Researcher: The target is a bacterial DSBA-like thioredoxin domain-containing protein: MRNSQHAEHAAEAAEAAAVQEKFWEMHDYLFEHQRALDDAHLVQYAVALHLDKEKFEREMTEHVYANRVREDFLSGVRSGVNGTPTFFINGVRHDDSYELETLLAAIEAAMPS

The starting binder is a nanobody, numbered sequentially along its chain: QLQLVESGGGLVQPGGSLRLSCEASGFTFSNSYDAWYRQAPGKQRELVAFITTDGTPAYADSVKGRFTISRDNAKNTVYLQMNSLRPEDTAIYYCAKIGMSAIGLLEIYWGKGTPVTVSS

Predicted complex (target, then binder):
């Protein structure tokens, strides 16, 4: 209920910060400010972390990391990895496409937008 | 705080049936899914079944048609009906609640596990 409205976009911000080597710093900002996760606040956090502001804003507007966020989340569900930051799940995919596709479809249908 | 307690495991012959239960108590997450995972000796824990908040189930291919996940919200209990059991279903079965934090991180809360052994 509270917080689900911006959760995917906040995860995108953490990924955008990760490519500038500030994942954990952005994660801490997001965790400390869970009631302030709109785009304007996300940019303020990026500025406070000395990220390249224009790069960050463009990547957020274009949803550059959205698919990676969703793939990392679903990979964590499949493997049962609790509390893992989304970019740590980066890399290994198994070729169980039917089983994974079934689970993904059900999870995506129930996830808040 | 949330506690998940599994029951219903045991020894069963191939072709038999078991019904696992997972009772939740304490604080519950909104917008979470209930799931069953299993871990056989020497293998990684794997997702077996989950059920969404609106009651839509999904299953791993290895158990589809044999296992049924269901939920009784009045009892805060999730079930796994396991039919036509095979020796390869032998594992410790864990119930779990799967959620997403406000900042998009996966959160999984685990039960303690209940062993299931399928052998003659």
């Amino acid at each position: 209920m509270r917080n689900s409205q911006h959760a995917e976009h906040a995860a995108e911000a953490a990924e955008a910060a990760a490519v500038q080597e500030k994942f954990w710093e952005m994660h801490d900002y997001l965790f400390e400010h869970q009631r302030a996760l709109d785009d304007a606040h996300l940019v303020q956090y990026a500025v406070a972390l000395h990220l390249d502001k224009e790069k960050f804003e463009r990547e957020m507007t274009e949803h550059v990391y959205a698919n990676r966020v969703r793939e990392d989340f679903l990979s964590g569900v499949r493997s049962g990895v609790n509390g893992t930051p989304t970019f740590f799940i980066n890399g290994v995919r198994h070729d169980d496409s039917y089983e994974l596709e079934t689970l993904l479809a059900a999870i995506e249908a129930a996830m808040p937008s | 705080q949330l506690q998940l307690v599994e029951s219903g495991g045991g020894l069963v012959q191939p072709g038999g049936s078991l019904r696992l239960s997972c009772e939740a108590s304490g604080f519950t997450f909104s917008n979470s899914y209930d799931a069953w995972y299993r871990q056989a000796p020497g293998k990684q824990r794997e997702l077996v079944a989950f059920i969404t908040t609106d009651g839509t189930p999904a299953y791993a291919d290895s158990v589809k048609g044999r296992f049924t996940i269901s939920r009784d919200n009045a009892k805060n209990t999730v079930y796994l009906q396991m039919n036509s059991l095979r020796p390869e279903d032998t594992a410790i079965y864990y119930c779990a609640k799967i959620g997403m934090s406000a900042i998009g991180l996966l959160e999984i809360y685990w039960g303690k596990g209940t062993p299931v052994t399928v052998s003659s």

Where do they meet?

Modeller: CDR3 lies against target helix residues L30, F31, F73 and V77 and the loop from G80 to G83. Binder Y33, L47, F50 and T52 reach a second patch, target L103 to M111. All structures and outcomes here are computed, and none is backed by measurement.

Researcher: What do I98Y and M100I do to the nanobody?

Modeller: They are predicted to be harmful. I98 rests on target V77 and M100 on target A7 and F73. An aromatic ring and a branched chain may fit these spots badly, but the mutant cannot be placed reliably.

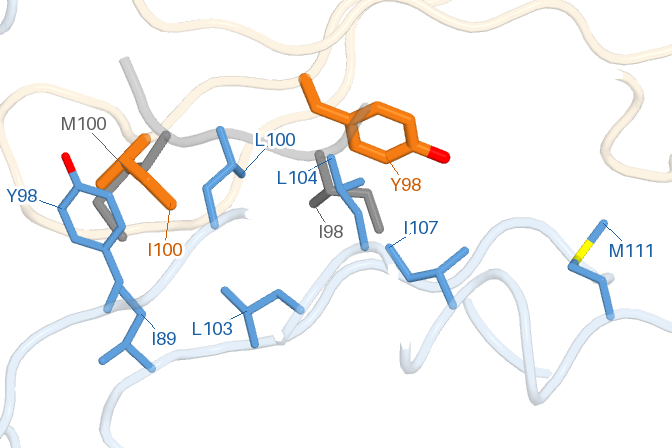
I98Y and M100I near target L103 and I107, with old side chains gray, new ones orange and target residues blue. These views use one predicted model apiece and draw its polar contacts as dashes; the text goes by what most predictions agree on, which may be fewer bonds.

Researcher: And A58K with I103Y?

Modeller: That is a poorer predicted binder, with no dependable pose. A58 only grazes the target, whereas I103 sits against target L30 and F31, where tyrosine may be too large.

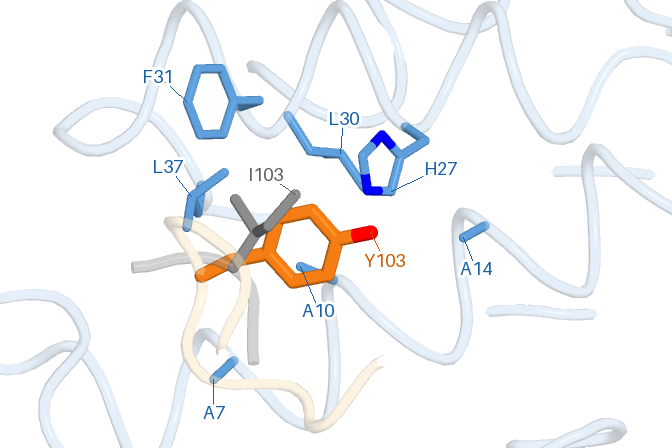
I103Y with target H27, L30 and F31.

Researcher: Y33D and S101R?

Modeller: The pair is predicted to be damaging. It removes the tyrosine that hydrogen-bonds to the backbone of target A110 and M111, and enlarges a serine near target A7. The new contacts are uncertain.

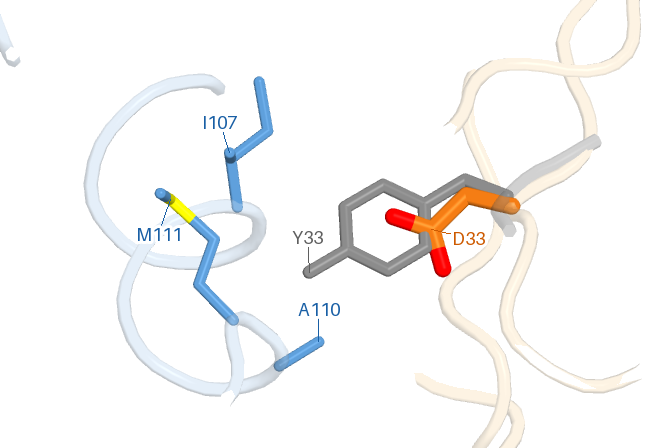
Y33D overlaid on the earlier pose, with target A110 and M111.

Researcher: What about T52S, L105R and L106V?

Modeller: They are predicted to be harmful, leaving the placement unclear. T52 meets target A110, L105 skims target H27 and P85, and L106 covers target F73, G76 and V77. Shorter side chains may lose that packing.

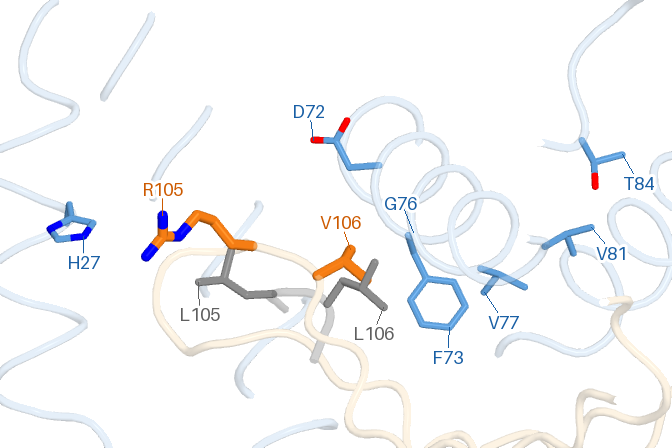
L106V and L105R with target H27, F73 and V77.

Researcher: A102L with G104I?

Modeller: This mutant is a poorer predicted binder. Both small residues lie close to target A7, so added bulk could crowd the helix, though there is no reliable pose to show it.

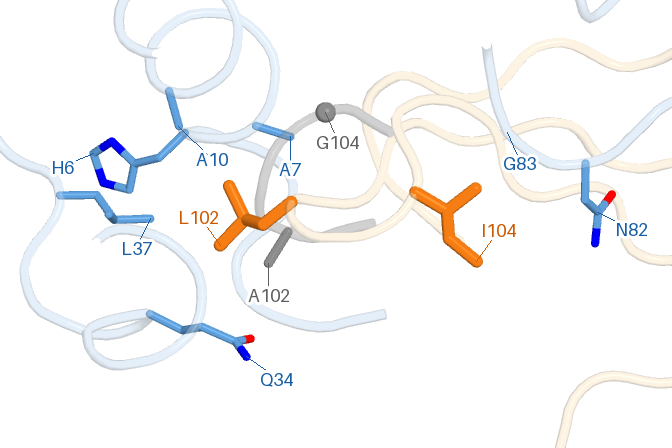
A102L and G104I with target A7, Q34 and N82.

Researcher: T52L, A102H and I103W?

Modeller: These are predicted to be damaging. All three side chains grow, and their new contacts are unresolved. Tryptophan may overfill the space by target L30 and F31.

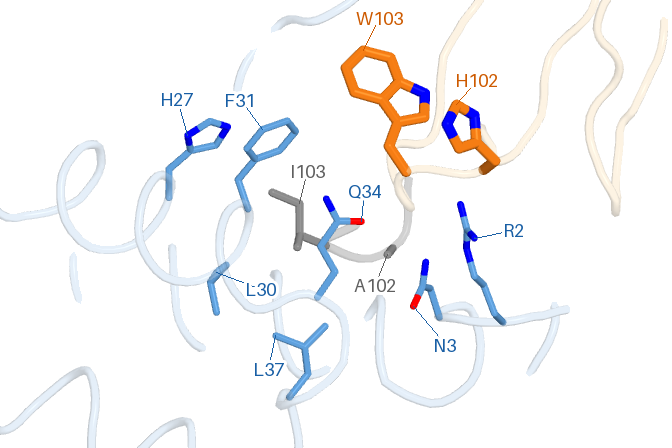
I103W and A102H overlaid on the earlier pose, with target L30, F31 and Q34.

Researcher: I98V and E107D?

Modeller: This is a better predicted binder and becomes the working design. V98 touches target V77 more lightly, while D107 still just grazes target N82. The pose shifts: binder K64 forms a salt bridge with target E99 and binder M100 reaches target M111. Those gains may outweigh binder D61 approaching the like-charged target D96.

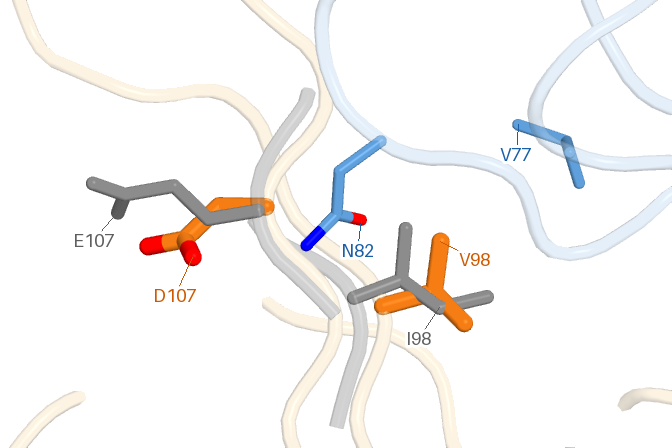
I98V and E107D with target V77 and N82.

Researcher: A102P, L106P and Y109N?

Modeller: They are predicted to be advantageous, and all carry forward. Where A102 leaned on target Q34, P102 adds target L30 and F31 and a backbone hydrogen bond with A11. P106 keeps target F73, G76 and V77, trading N82 packing for a backbone bond with G83. Position 109 makes no lasting contact either way.

The pose moves again, bringing binder Y33 and V98 onto target F73 and binder I103 onto target H27. Packing on target L103 and A110 disappears, as does the like-charge pairing. The prolines may stiffen CDR3 in a fitting shape, but neither is tested alone.

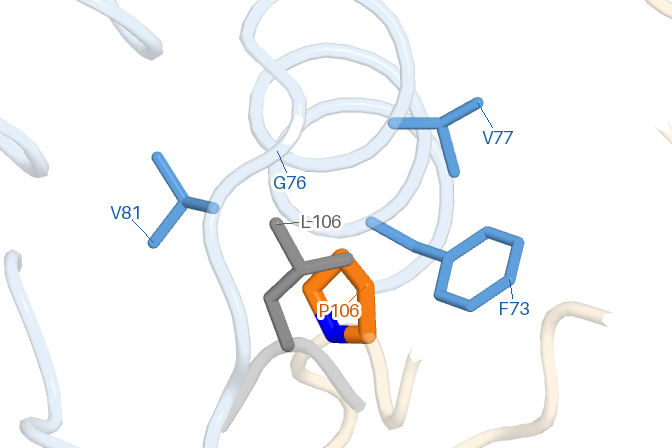
L106P with target F73, G76 and V77, the old binder overlaid on the new pose.

Researcher: F29S, Y33D, A58K and L105A?

Modeller: The set is predicted to be helpful and joins the working design. S29 and K58 gain faint contacts with target N3 and L74 respectively, D33 loses most of the tyrosine's contact with target F73, and A105 rests on target G83 as leucine did. That hardly explains the gain. Y33D may cost less now that its original hydrogen bonds are already gone.

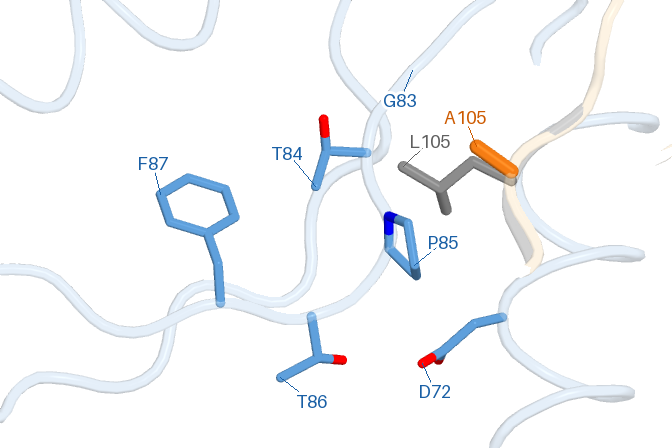
L105A with target G83, T84 and P85.

Researcher: P106Q with D107E?

Modeller: That is a far poorer predicted binder, without a settled pose. D107 scarcely meets target N82, but P106 covers target F73, G76 and V77, a nonpolar surface that probably suits flexible, polar glutamine badly.

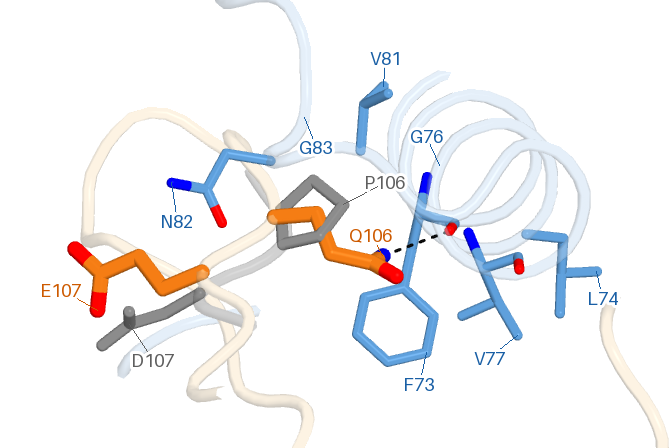
P106Q and D107E with target F73, V77 and N82.

Researcher: N31Y, I103R and P106L?

Modeller: They are predicted to be very damaging, and the new contacts are unknown. N31 hydrogen-bonds to the backbone of target N3. I103 nestles among target A14, H27, F31 and P85, where burying a charge could be costly. Leucine fitted at 106 earlier, though in a different loop context.

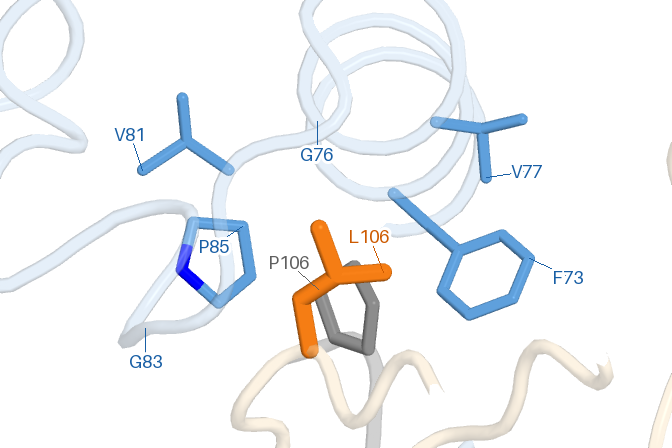
P106L with target F73, G76 and V77.

Researcher: N31D, F50M, S101K and I108Y?

Modeller: The result is a much poorer predicted binder. D31 hydrogen-bonds to target N3 and S4, and position 101 stays peripheral. Y108 bonds to the backbone of target G76 and V81, but isoleucine's backbone bond to target N82 is lost. M50 loosens the contact with target V77, and binder W110 leaves target G80. The new hydrogen bonds apparently cannot repay these losses.

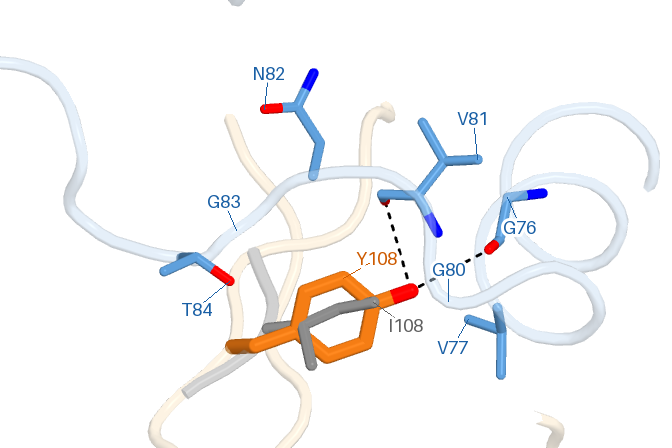
I108Y with target G76, G80, V81 and N82.

Researcher: D33E and I103R?

Modeller: They are predicted to be severely harmful, with no trustworthy placement. D33 only brushes target F73, so I suspect the arginine, which replaces nonpolar packing against target A14, F31 and P85.

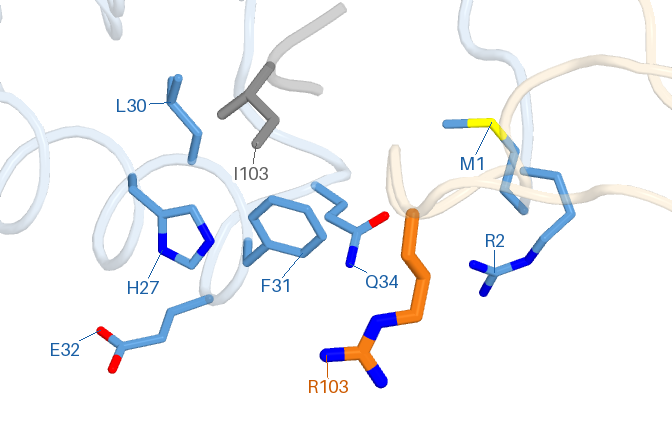
I103R overlaid on the earlier pose, with target H27, L30 and F31.

Researcher: S29N, N31Q and D107Y?

Modeller: This mutant is a far poorer predicted binder. Positions 29 and 31 lose target N3, and 107 loses its light touch on target N82. The pose shifts and binder I108 gives up its backbone bond to that asparagine, suggesting that edge residues help hold the alignment.

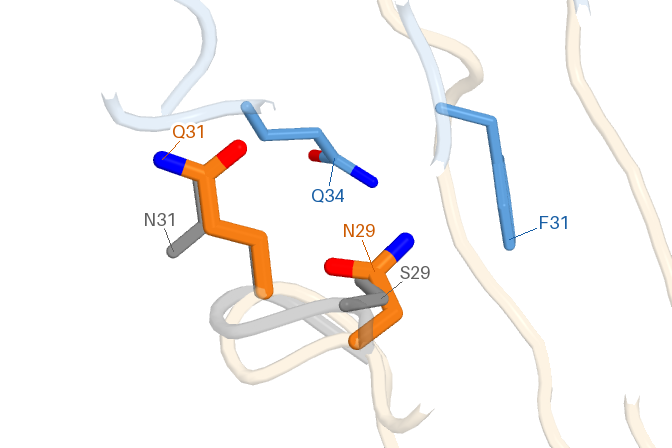
N31Q and S29N with target F31 and Q34, the old binder overlaid on the new pose.

Researcher: P102Q, I103F and P106Y?

Modeller: Together they are predicted to be highly damaging. Both prolines go, and larger side chains must fit against target F31 and F73. No clear pose emerges, so crowding and lost rigidity are only plausible causes.

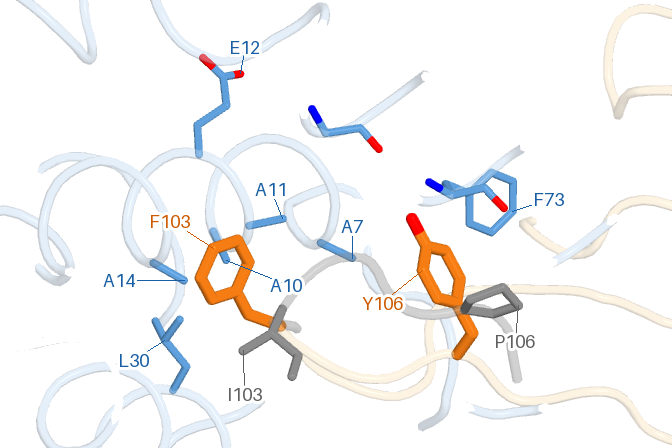
I103F and P106Y overlaid on the earlier pose, with target A14, L30 and F73.

Researcher: I103L, P106R and I108M?

Modeller: They give a much poorer predicted binder of uncertain placement. The isoleucines meet target F31 and G80 respectively, and their replacements change shape while staying nonpolar. Arginine may be the harsher change, bringing charge toward target F73 and V77.

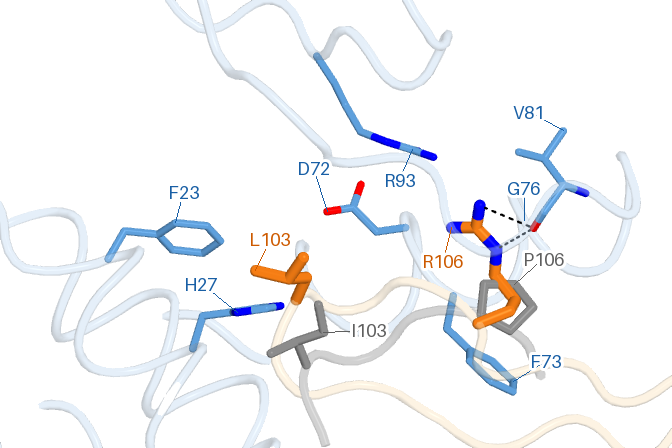
P106R and I103L with target H27, F73 and G76.

Researcher: S32G, V98D, M100F and D107N?

Modeller: These are predicted to be very harmful, and the contacts cannot be resolved. S32 and D107 are marginal, but V98 and M100 both press on target F73, with M100 also spanning target A7 and E8. Aspartate and a rigid ring probably disrupt that cluster.

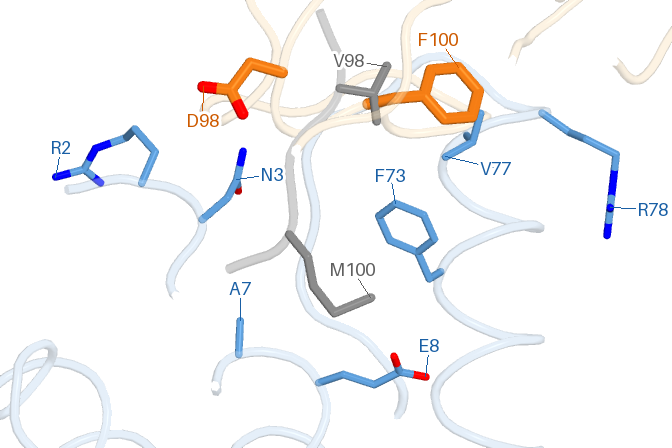
M100F and V98D overlaid on the earlier pose, with target A7, E8 and F73.

Researcher: S29L, M100F, P106V and D107T?

Modeller: That too is a far poorer predicted binder, lacking a reliable pose. S29 and D107 touch little, while M100 and P106 share target F73. Their replacements are hydrophobic, so shape and backbone geometry may matter as well.

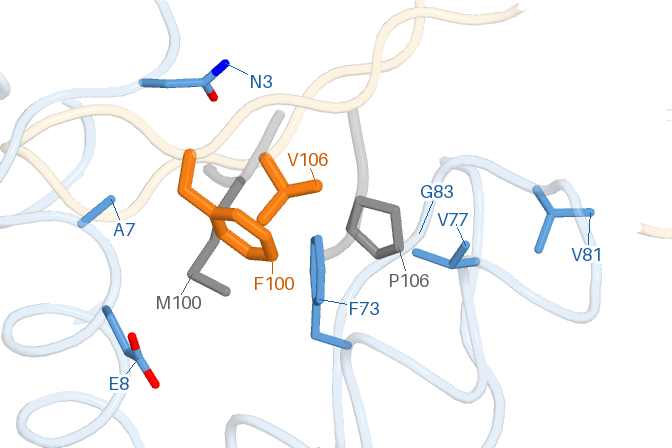
P106V and M100F overlaid on the earlier pose, with target A7, F73 and V77.

Researcher: Which design comes out best?

Modeller: The one carrying F29S, Y33D, A58K, I98V, A102P, L105A, L106P, E107D and Y109N. It is a far better predicted binder than the start, though its interface is modelled with only moderate confidence: QLQLVESGGGLVQPGGSLRLSCEASGFTSSNSDDAWYRQAPGKQRELVAFITTDGTPKYADSVKGRFTISRDNAKNTVYLQMNSLRPEDTAIYYCAKVGMSPIGAPDINWGKGTPVTVSS

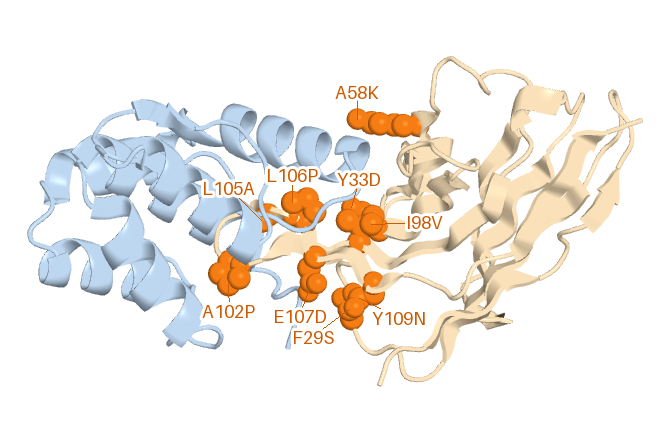
The final complex, target pale blue and binder pale orange, with side chains that differ from the start as orange spheres.

Researcher: So what does this target want?

Modeller: The predictions favor a compact, largely nonpolar CDR3. Binder P102 and I103 cover the surface around target F31, while V98, a flexible M100 and P106 gather around target F73. Binder A105 and I108 lie along the target's G80 to G83 loop, and the aromatic Y37, F50 and W110 support them at target V77 and G80. Hydrogen bonds involving backbone join binder N31, Y37, P102 and I108 to target N3, V77, A11 and N82 respectively.

The predictions disfavor charge at binder 98, 103 or 106, aromatic bulk at 100, 103, 106 or 108, and replacing N31 or either new proline. Because every mutant combines mutations, these preferences are inferred from the pattern, and as Y33D shows, the same mutation can appear in both a poorer and a better predicted binder.